The target is a bacterial heavy-metal-associated domain-containing protein, or possibly one domain of it. The binding site consists mainly of strands and loops, where hydrophobic side chains lie among charged ones. The binder is an antibody Fv, numbered sequentially along each chain.

Target sequence: MDTTILVVEQLRDRPTADRLRRLLDGEPGVAGVVALEERGEIYVKHNPARTPYTRLLARLEGEGFRARVKL

Starting design: VH: EVQLVESGGGLVKPGGSLKLSCAASGFTFSDYDMSWVRQSPEKRLEWVAEVYSDGSRKYYPDTLTGRFTISRDNAKNTLYLEMTSLRSEDTAMYYCASTQTKHYYWGQGTLVTVSA VL: DIVMTQSPSSLAVSVGEKVTMSCRSSQSLSNSELFKAMIAWFQQKPGQSPKMLIYWLSKRASGVPDRFTGSGSGTDFTLTISSVQAEDLAVYYCKQGYKTPTFGGGTKLEIK

Computed backbone of the complex, before any changes:
């Protein structure tokens, strides 16, 4: 299991945080999601062999979000 | 080799202002979120500010909001901290830091002393 | 803000001894595994700036010897040095990275 921090430009309010949490919770291999609208950040616990962080980014981009991994 | 070199510290009277600089090299500065962290004479560490890699978001503790401003110039590989209305409790070593999950690099610090 | 409380504030040991120091957070998250991933430890040797030792609770930073081990659960976290060396003379700080990052007050390790 890895923890990945995603920075999402549009994450600025609670409704968006809730939507992003539900979206990423739905991905296979995701074990936990915490979305912080105060920081524009999402913490994701995931199995990288099943759902690598590049798949998480692609899922967000497919929903119209601009996202990056926090290094 | 990663290097972060702070400058601009010094002795200032209460109510004064200073602007700190941090020159970065050895990594792609524009890929990294950057922070300022200070260390009091009592050796307590306190996060002071963070700015995202593209400058789009800036964060401060509530106690420092309105007095301190973080900024960056990615073309010059330089991070800044502008401090105003300085108080004696702002006396500290100010460190520049790159915010990475696996690598958290610190500069050598620049000393700010606020004293009458 | 989450307060990080470190203990002991200082200790002195001989080279080769095992050292355990603790860090306790004032709160956690409902998903405790995510909060653990926000725990880091820093070492500051005399006259130097801090340097990262441990990230994600238990992962050693590049170049950090395997005698340093991070662990914990809930709100209780530990740094262990399995066999202390003379160069380990330092102050050790824990840090949590949830929302507003906060540091513990430090544990000063002295070598007899």
């Amino acid at each position: 299991m890895d923890t990945t921090i995603l920075v999402v430009e549009q994450l600025r309010d609670r409704p968006t945080a809730d939507r992003l949490r539900r979206l990423l919770d739905g991905e296979p291999g995701v074990a936990g999601v915490v979305a912080l609208e105060e920081r524009g950040e999402i913490y994701v616990k995931h199995n990288p062999a099943r759902t690598p962080y590049t798949r998480l980014l692609a899922r967000l981009e497919g929903e119209g979000f601009r996202a990056r991994v926090k290094l | 080799e990663v290097q972060l070199v702070e400058s601009g510290g010094g002795l200032v009277k209460p109510g004064g202002s200073l602007k700190l600089s941090c020159a970065a090299s050895g990594f792609t500065f524009s890929d990294y979120d950057m922070s300022w962290v200070r260390q009091s004479p009592e050796k307590r560490l306190e996060w002071v500010a963070e700015v995202y890699s593209d400058g789009s978001r800036k964060y401060y503790p509530d106690t420092l909001t309105g007095r301190f401003t973080i900024s960056r110039d990615n073309a010059k590989n330089t991070l800044y901290l502008e401090m105003t209305s300085l108080r004696s409790e702002d006396t500290a070593m100010y460190y520049c830091a790159s915010t990475q999950t696996k690598h958290y690099y610190w500069g050598q610090g620049t000393l700010v002393t606020v004293s009458a | 803000d989450i307060v990080m409380t470190q203990s002991p504030s200082s200790l002195a040991v001989s080279v080769g001894e095992k050292v355990t120091m603790s860090c306790r957070s004032s709160q956690s998250l409902s998903n405790s595994e995510l909060f653990k991933a926000m725990i880091a430890w820093f070492q500051q040797k005399p006259g130097q700036s801090p340097k990262m030792l441990i990230y994600w609770l238990s992962k050693r930073a590049s170049g950090v010897p395997d005698r340093f081990t991070g662990s914990g659960s809930g709100t209780d976290f530990t740094l262990t040095i399995s066999s202390v060396q003379a160069e380990d003379l330092a102050v050790y700080y824990c840090k949590q990275g949830y929302k507003t990052p906060t540091f513990g007050g430090g544990t000063k390790l002295e070598i007899k």

At the start, the heavy chain faces the target's Arg12, Arg39, Arg68 and Lys70, while the light chain rests against its Val34, Leu36 and Tyr43. All structures here are predicted, and every verdict on binding is computed from them rather than measured. Each design is compared with the parent sequence, meaning the best one so far.

## Design 1: heavy-chain D54S

What happens when D54S removes a negative charge from CDR-H2?

Result: The mutation is predicted to be neutral. Neither aspartate nor serine makes steady contact with the target, so the charge seems to matter little in this pose.

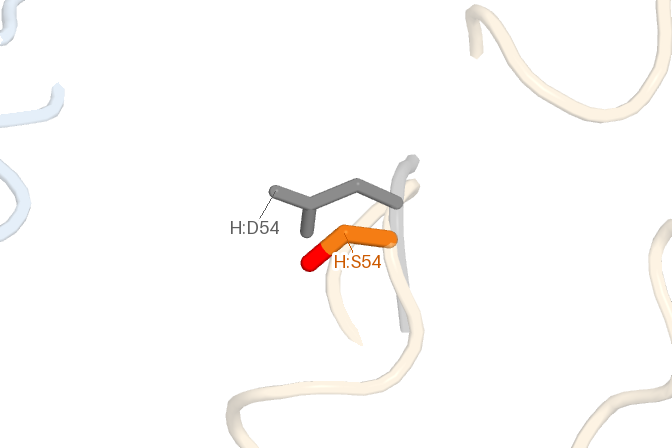
Heavy-chain D54S is shown with the old side chain gray and the new one orange; target residues, blue in these close-ups, are too distant to appear. These views use one predicted model apiece and draw its polar contacts as dashes; only those that persist from model to model count as bonds in the text.

## Design 2: heavy-chain T101D

Can CDR-H3 take an acidic residue through T101D?

Result: The design comes out far behind in the prediction. Heavy-chain Thr101 forms a backbone-to-backbone hydrogen bond with the target's Leu71, whereas the variant has no reliable pose. Aspartate could make the same backbone bond, so the contacts leave the loss unexplained.

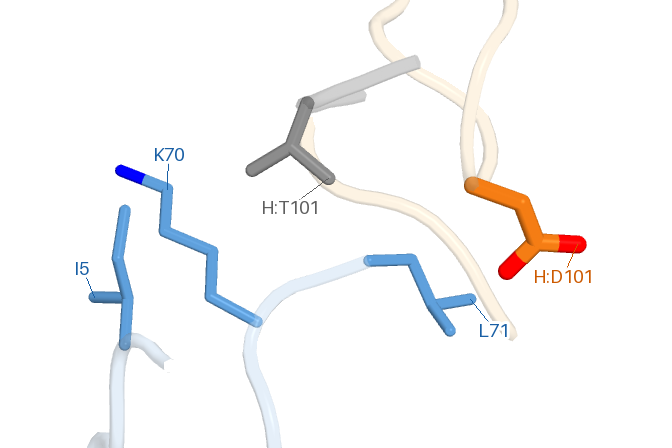
Heavy-chain T101D is overlaid on the parent's pose, with the target's Ile5, Lys70 and Leu71.

## Design 3: heavy-chain E50Y

What does E50Y do by trading a CDR-H2 carboxylate for an aromatic ring?

Result: It is predicted to be strongly deleterious. Heavy-chain Glu50 forms salt bridges with the target's Arg39 and Lys70, and with tyrosine the complex cannot be modelled with confidence. A bulky, uncharged ring probably suits this basic patch poorly.

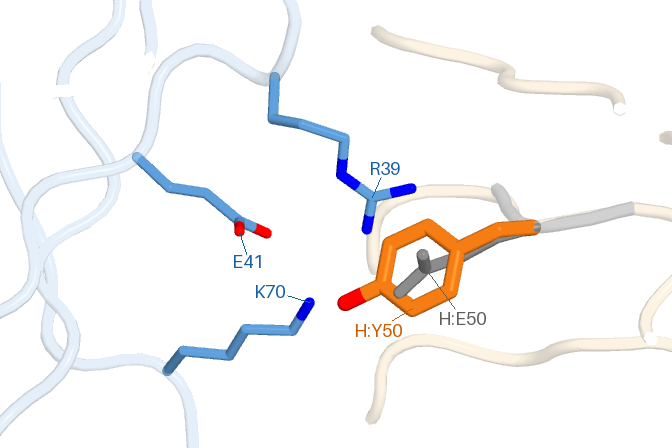
Heavy-chain E50Y is overlaid on the parent's pose, with the target's Arg39, Glu41 and Lys70.

## Design 4: heavy-chain Y32M

How does CDR-H1 respond when Y32M replaces a ring with a flexible side chain?

Result: The design comes out level in the prediction. Neither residue touches the target consistently, so there is apparently little to gain or lose.

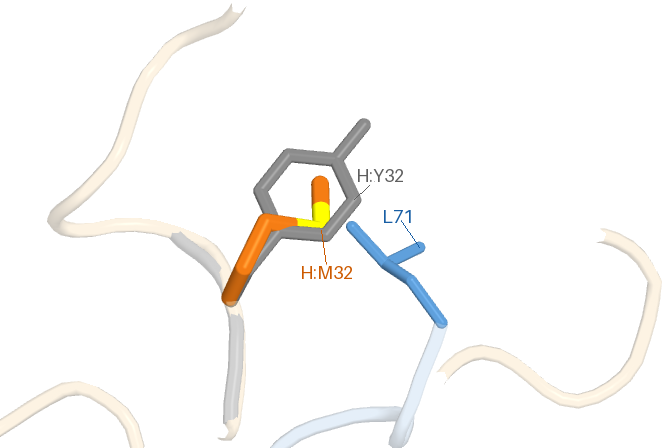
Heavy-chain Y32M is shown with the target's Leu71.

## Design 5: light-chain M38R

What follows when M38R puts a positive charge into CDR-L1?

Result: The design comes out far ahead in the prediction and becomes the parent sequence. Light-chain Met38 only packs against the target's Tyr43. Arginine keeps that packing, adds a hydrogen bond to Tyr43 and reaches Ile5. Its long aliphatic stem and polar tip appear well matched to this partly hydrophobic surface.

Nearby, light-chain Phe35 gains contact with the target's Thr3 and Val33, while light-chain Leu34 leaves Val33 and Val34. Heavy-chain Glu50 loses its salt bridge to the target's Lys70.

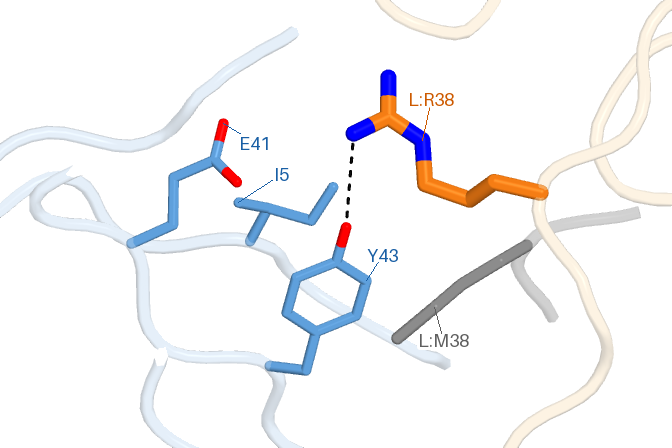
Light-chain M38R is shown with the target's Ile5, Glu41 and Tyr43.

## Design 6: heavy-chain D31E

Does lengthening an acidic CDR-H1 side chain with D31E make a difference?

Result: The predicted effect is neutral. The charge is preserved, and glutamate, like aspartate, finds no lasting partner on the target.

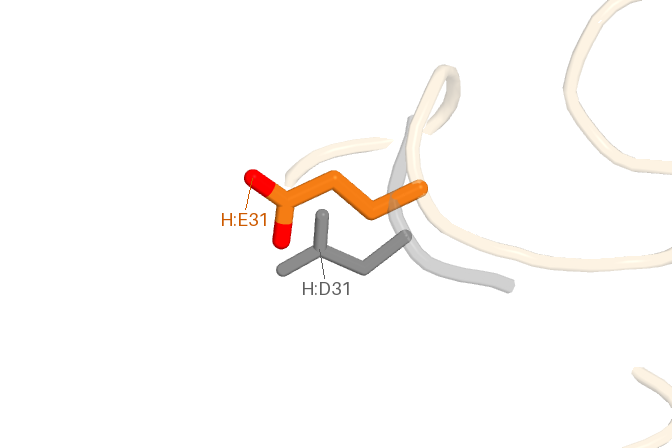
Heavy-chain D31E is shown with no target residue near enough to draw.

## Design 7: light-chain R38N

How does R38N, a shorter polar residue, compare with arginine?

Result: It comes out behind in the prediction, and arginine stays. Asparagine still hydrogen-bonds to the target's Tyr43 but loses the packing against Ile5 and Tyr43. Heavy-chain Thr101 also loses a hydrogen bond to the target's Leu71 backbone. The bond to Tyr43 alone therefore seems insufficient, with reach and packing likely contributing too.

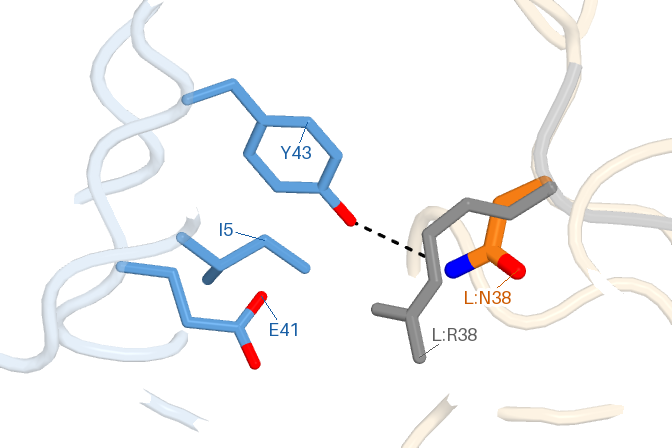
Light-chain R38N is shown with the target's Ile5, Glu41 and Tyr43.

## Design 8: heavy-chain S53A

What is the effect of removing a CDR-H2 hydroxyl with S53A?

Result: The design ties with its parent in the prediction. Both small residues merely graze the target's Arg68, suggesting that the hydroxyl does little in this pose.

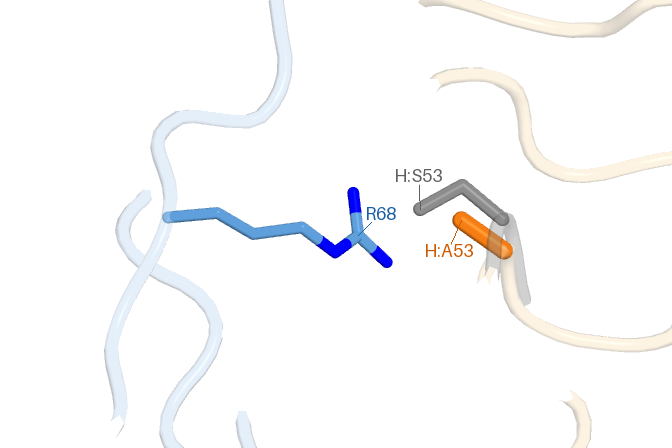
Heavy-chain S53A is shown with the target's Arg68.

## Design 9: light-chain F35L

What happens when F35L shrinks a hydrophobic residue in CDR-L1?

Result: The mutation is predicted to be neutral. Light-chain Phe35 covers the target's Thr3, Gly32 to Val34, and Tyr43 to Lys45. Leucine covers a smaller patch of Val34, Leu36 and Tyr43. Neighboring light-chain Leu34 picks up the target's Val33, Val34 and Tyr43, which may compensate.

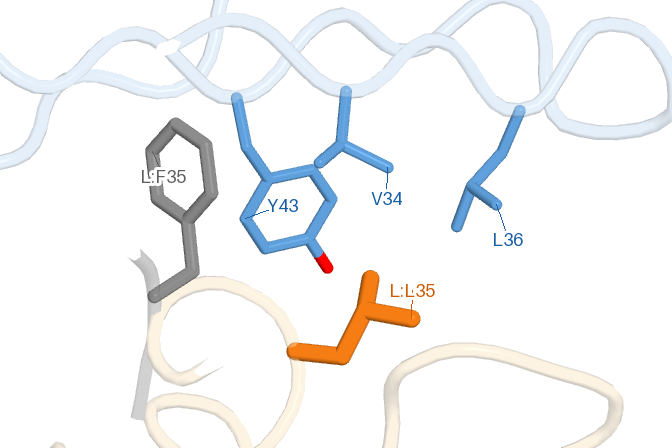
Light-chain F35L is shown with the target's Val34, Leu36 and Tyr43, the old binder overlaid on the new pose.

## Design 10: heavy-chain S53R

How does a long, basic residue fare in CDR-H2 through S53R?

Result: It is predicted to be deleterious. Where serine only brushes the target's Arg68, arginine packs against it and brings like charges together. Heavy-chain Glu50 regains its salt bridge to the target's Lys70, but heavy-chain Asp33 loses its own. Since alanine is tolerated, added charge or bulk is a likelier cause than the missing hydroxyl.

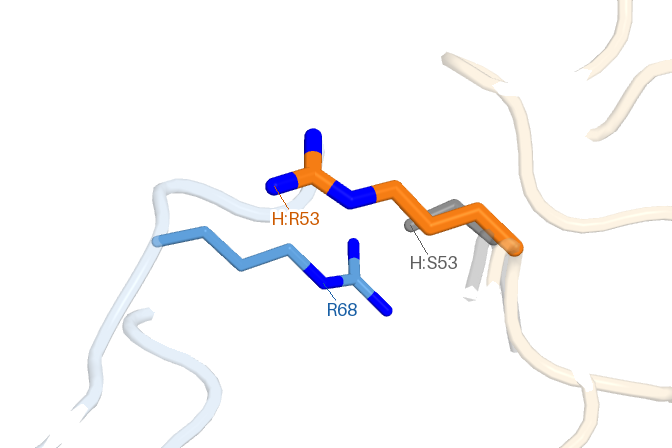
Heavy-chain S53R is shown with the target's Arg68.

## Design 11: light-chain L34K

What comes of L34K, which turns a hydrophobic CDR-L1 residue into a charged one?

Result: Parent and variant come out about even in the prediction. Lysine keeps leucine's backbone hydrogen bond to the target's Lys45, adds a bond to the Ala31 backbone and packs on Gly32. Light-chain Lys99, however, loses its salt bridge to the target's Glu38, so gains and losses may cancel.

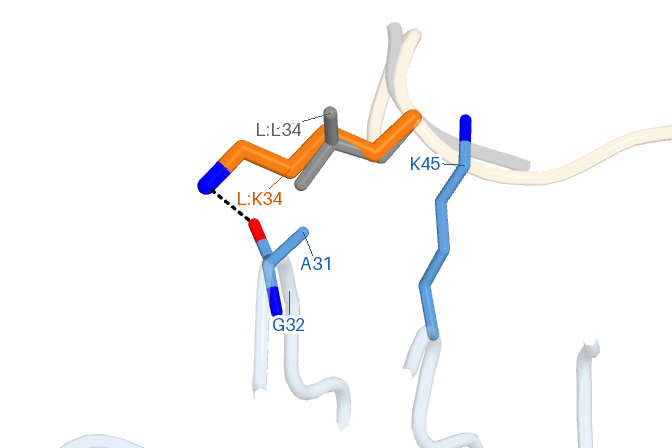
Light-chain L34K is shown with the target's Ala31, Gly32 and Lys45.

## Design 12: heavy-chain K102W

What does a large aromatic residue do in CDR-H3 with K102W?

Result: The design comes out behind in the prediction. Heavy-chain Lys102 hardly touches the target's Leu71, while tryptophan packs against the helix residue Tyr53. Heavy-chain Glu50 regains the target's Lys70, and light-chain Phe35 loses Val33. These contacts do not readily explain the setback, though the rigid ring may fit awkwardly.

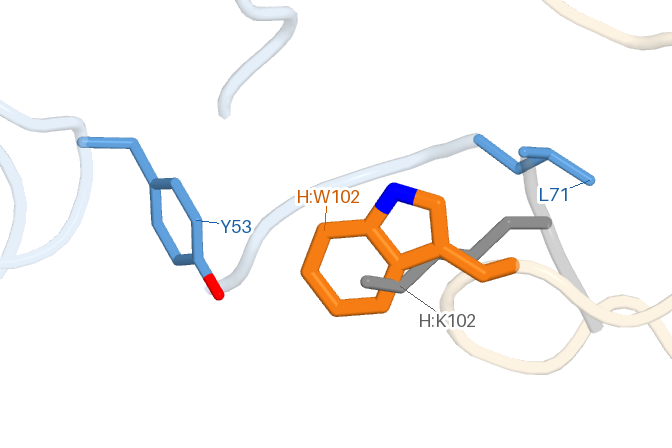
Heavy-chain K102W is shown with the target's Tyr53 and Leu71, the old binder overlaid on the new pose.

## Design 13: heavy-chain R57Y

Heavy-chain Arg57 in CDR-H2 lies near the target's like-charged Arg12, so what does R57Y do?

Result: The mutation is predicted to be severely deleterious. Arginine hydrogen-bonds to the backbone of the target's Val8, Glu9 and Leu11 and packs against Arg12 and Arg39. Tyrosine yields no dependable pose. A guanidinium group can donate to several carbonyls at once, which a single hydroxyl cannot, and this probably outweighs any repulsion.

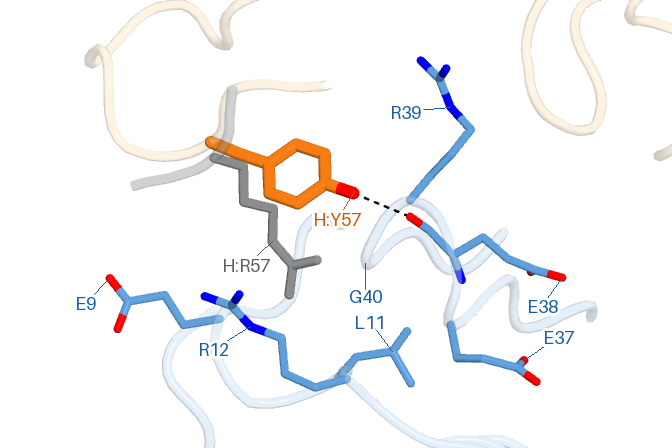
Heavy-chain R57Y is shown with the target's Glu9, Leu11, Arg12 and Glu37 to Gly40.

## Design 14: heavy-chain T101D

How does T101D behave in a parent that carries light-chain Arg38?

Result: This time it is predicted to be neutral. Aspartate keeps the backbone-to-backbone bond with the target's Leu71 but lacks threonine's additional bond to Leu71 and its packing on Lys70. Meanwhile, light-chain Arg38 gains a salt bridge to the target's Glu41. The parents in designs 2 and 14 differ only by M38R, so arginine may steady the complex enough to tolerate the change.

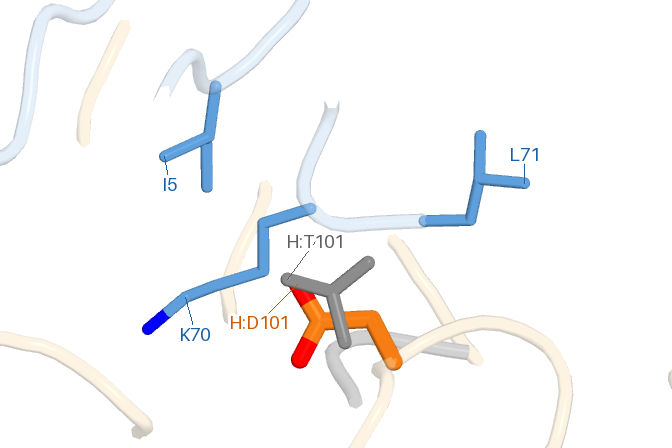
Heavy-chain T101D is shown with the target's Ile5, Lys70 and Leu71.

## Design 15: heavy-chain K102L

What happens when K102L places a branched aliphatic residue in CDR-H3?

Result: It is predicted to be strongly beneficial, and this design becomes the parent sequence. Leucine exchanges lysine's glancing contact with the target's Leu71 for packing on Tyr53, and the pose shifts. Heavy-chain Ser30 gains a backbone hydrogen bond to the target's Arg66, heavy-chain Asp33 packs on Arg68, and heavy-chain Glu50 takes over from Asp33 in pairing with Lys70. Heavy-chain Tyr52 and Arg57 lose bonds to the target's Glu41 and Val8, respectively.

Tryptophan also reaches Tyr53, so that contact alone cannot explain the gain. Leucine's smaller size may let the whole interface settle better.

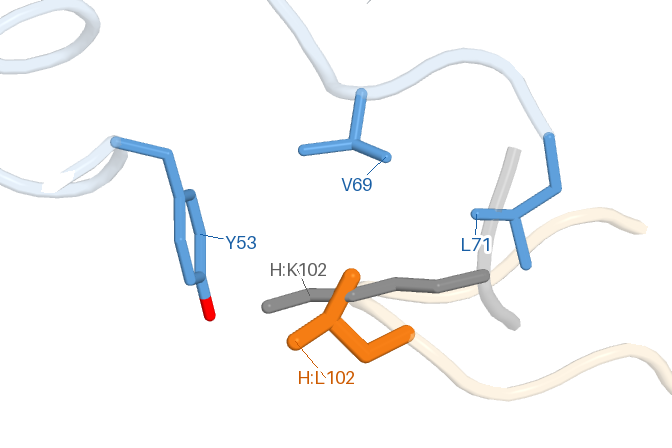
Heavy-chain K102L is shown with the target's Tyr53, Val69 and Leu71, the old binder overlaid on the new pose.

## Design 16: heavy-chain Y32M

What does Y32M do in the shifted pose?

Result: Again, the prediction is neutral. Tyrosine only skims the target's Arg68, and methionine makes no steady contact. Heavy-chain Leu102 and Tyr104 gain packing on the target's Val69 and Leu71, respectively, without a net benefit.

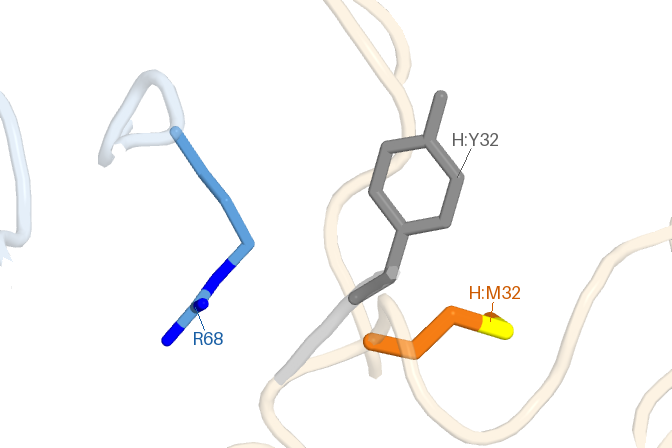
Heavy-chain Y32M is shown with the target's Arg68.

## Design 17: light-chain Y98W

What is the effect of enlarging a CDR-L3 ring with Y98W?

Result: The design comes out behind in the prediction. Tryptophan keeps tyrosine's packing on the target's Tyr43 and adds Leu36. However, heavy-chain Arg57 loses backbone partners at the target's Glu9 and Glu38 while gaining one at Arg39. The larger ring may disturb this network indirectly.

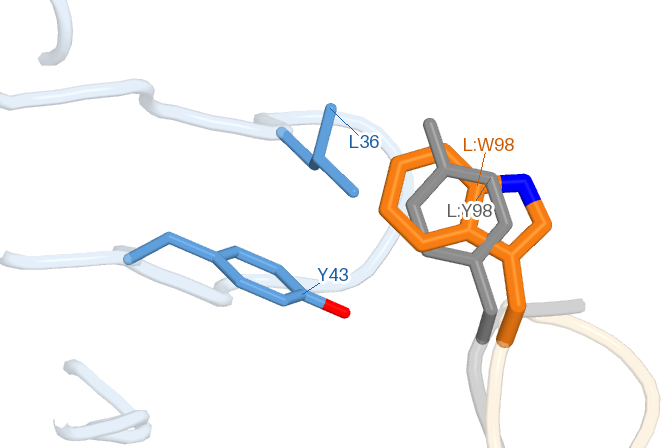
Light-chain Y98W is shown with the target's Leu36 and Tyr43.

## The final design

Design 15 is the best overall. It carries light-chain M38R and heavy-chain K102L, comes out far ahead of the start in the prediction, and has a confidently modelled interface.

Final sequence: VH: EVQLVESGGGLVKPGGSLKLSCAASGFTFSDYDMSWVRQSPEKRLEWVAEVYSDGSRKYYPDTLTGRFTISRDNAKNTLYLEMTSLRSEDTAMYYCASTQTLHYYWGQGTLVTVSA VL: DIVMTQSPSSLAVSVGEKVTMSCRSSQSLSNSELFKARIAWFQQKPGQSPKMLIYWLSKRASGVPDRFTGSGSGTDFTLTISSVQAEDLAVYYCKQGYKTPTFGGGTKLEIK

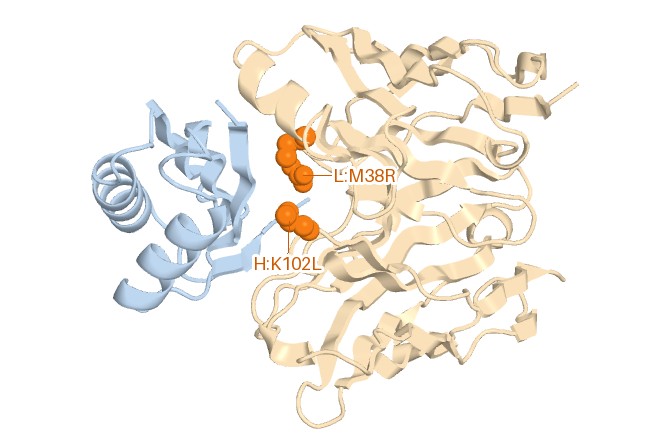
The final complex is shown with the target pale blue, the binder pale orange and the mutated side chains as orange spheres.

## What this target wants

The predictions favor a long side chain with a polar tip at light-chain 38, where arginine packs on the target's Ile5 and Tyr43. At heavy-chain 102, they favor a medium-sized hydrophobic residue, leucine, against the target's Tyr53. They also favor keeping heavy-chain Glu50 opposite the target's Lys70, and heavy-chain Arg57 bonded to the backbone of the target's loops.

In the final model, heavy-chain Asp33 pairs with the target's Arg68, and light-chain Trp56 covers its Thr4, Ile5, Val69 and Leu71, though neither position is tested by mutation. Heavy-chain Ser53 and Asp54 now bond to the target's Glu9, so their earlier tolerance may no longer hold.

The predictions disfavor tyrosine at heavy-chain 50 or 57, arginine at heavy-chain 53, asparagine at light-chain 38, and tryptophan at heavy-chain 102 or light-chain 98. Added contact is favored only where the side chain's size and charge appear to suit the rest of the interface.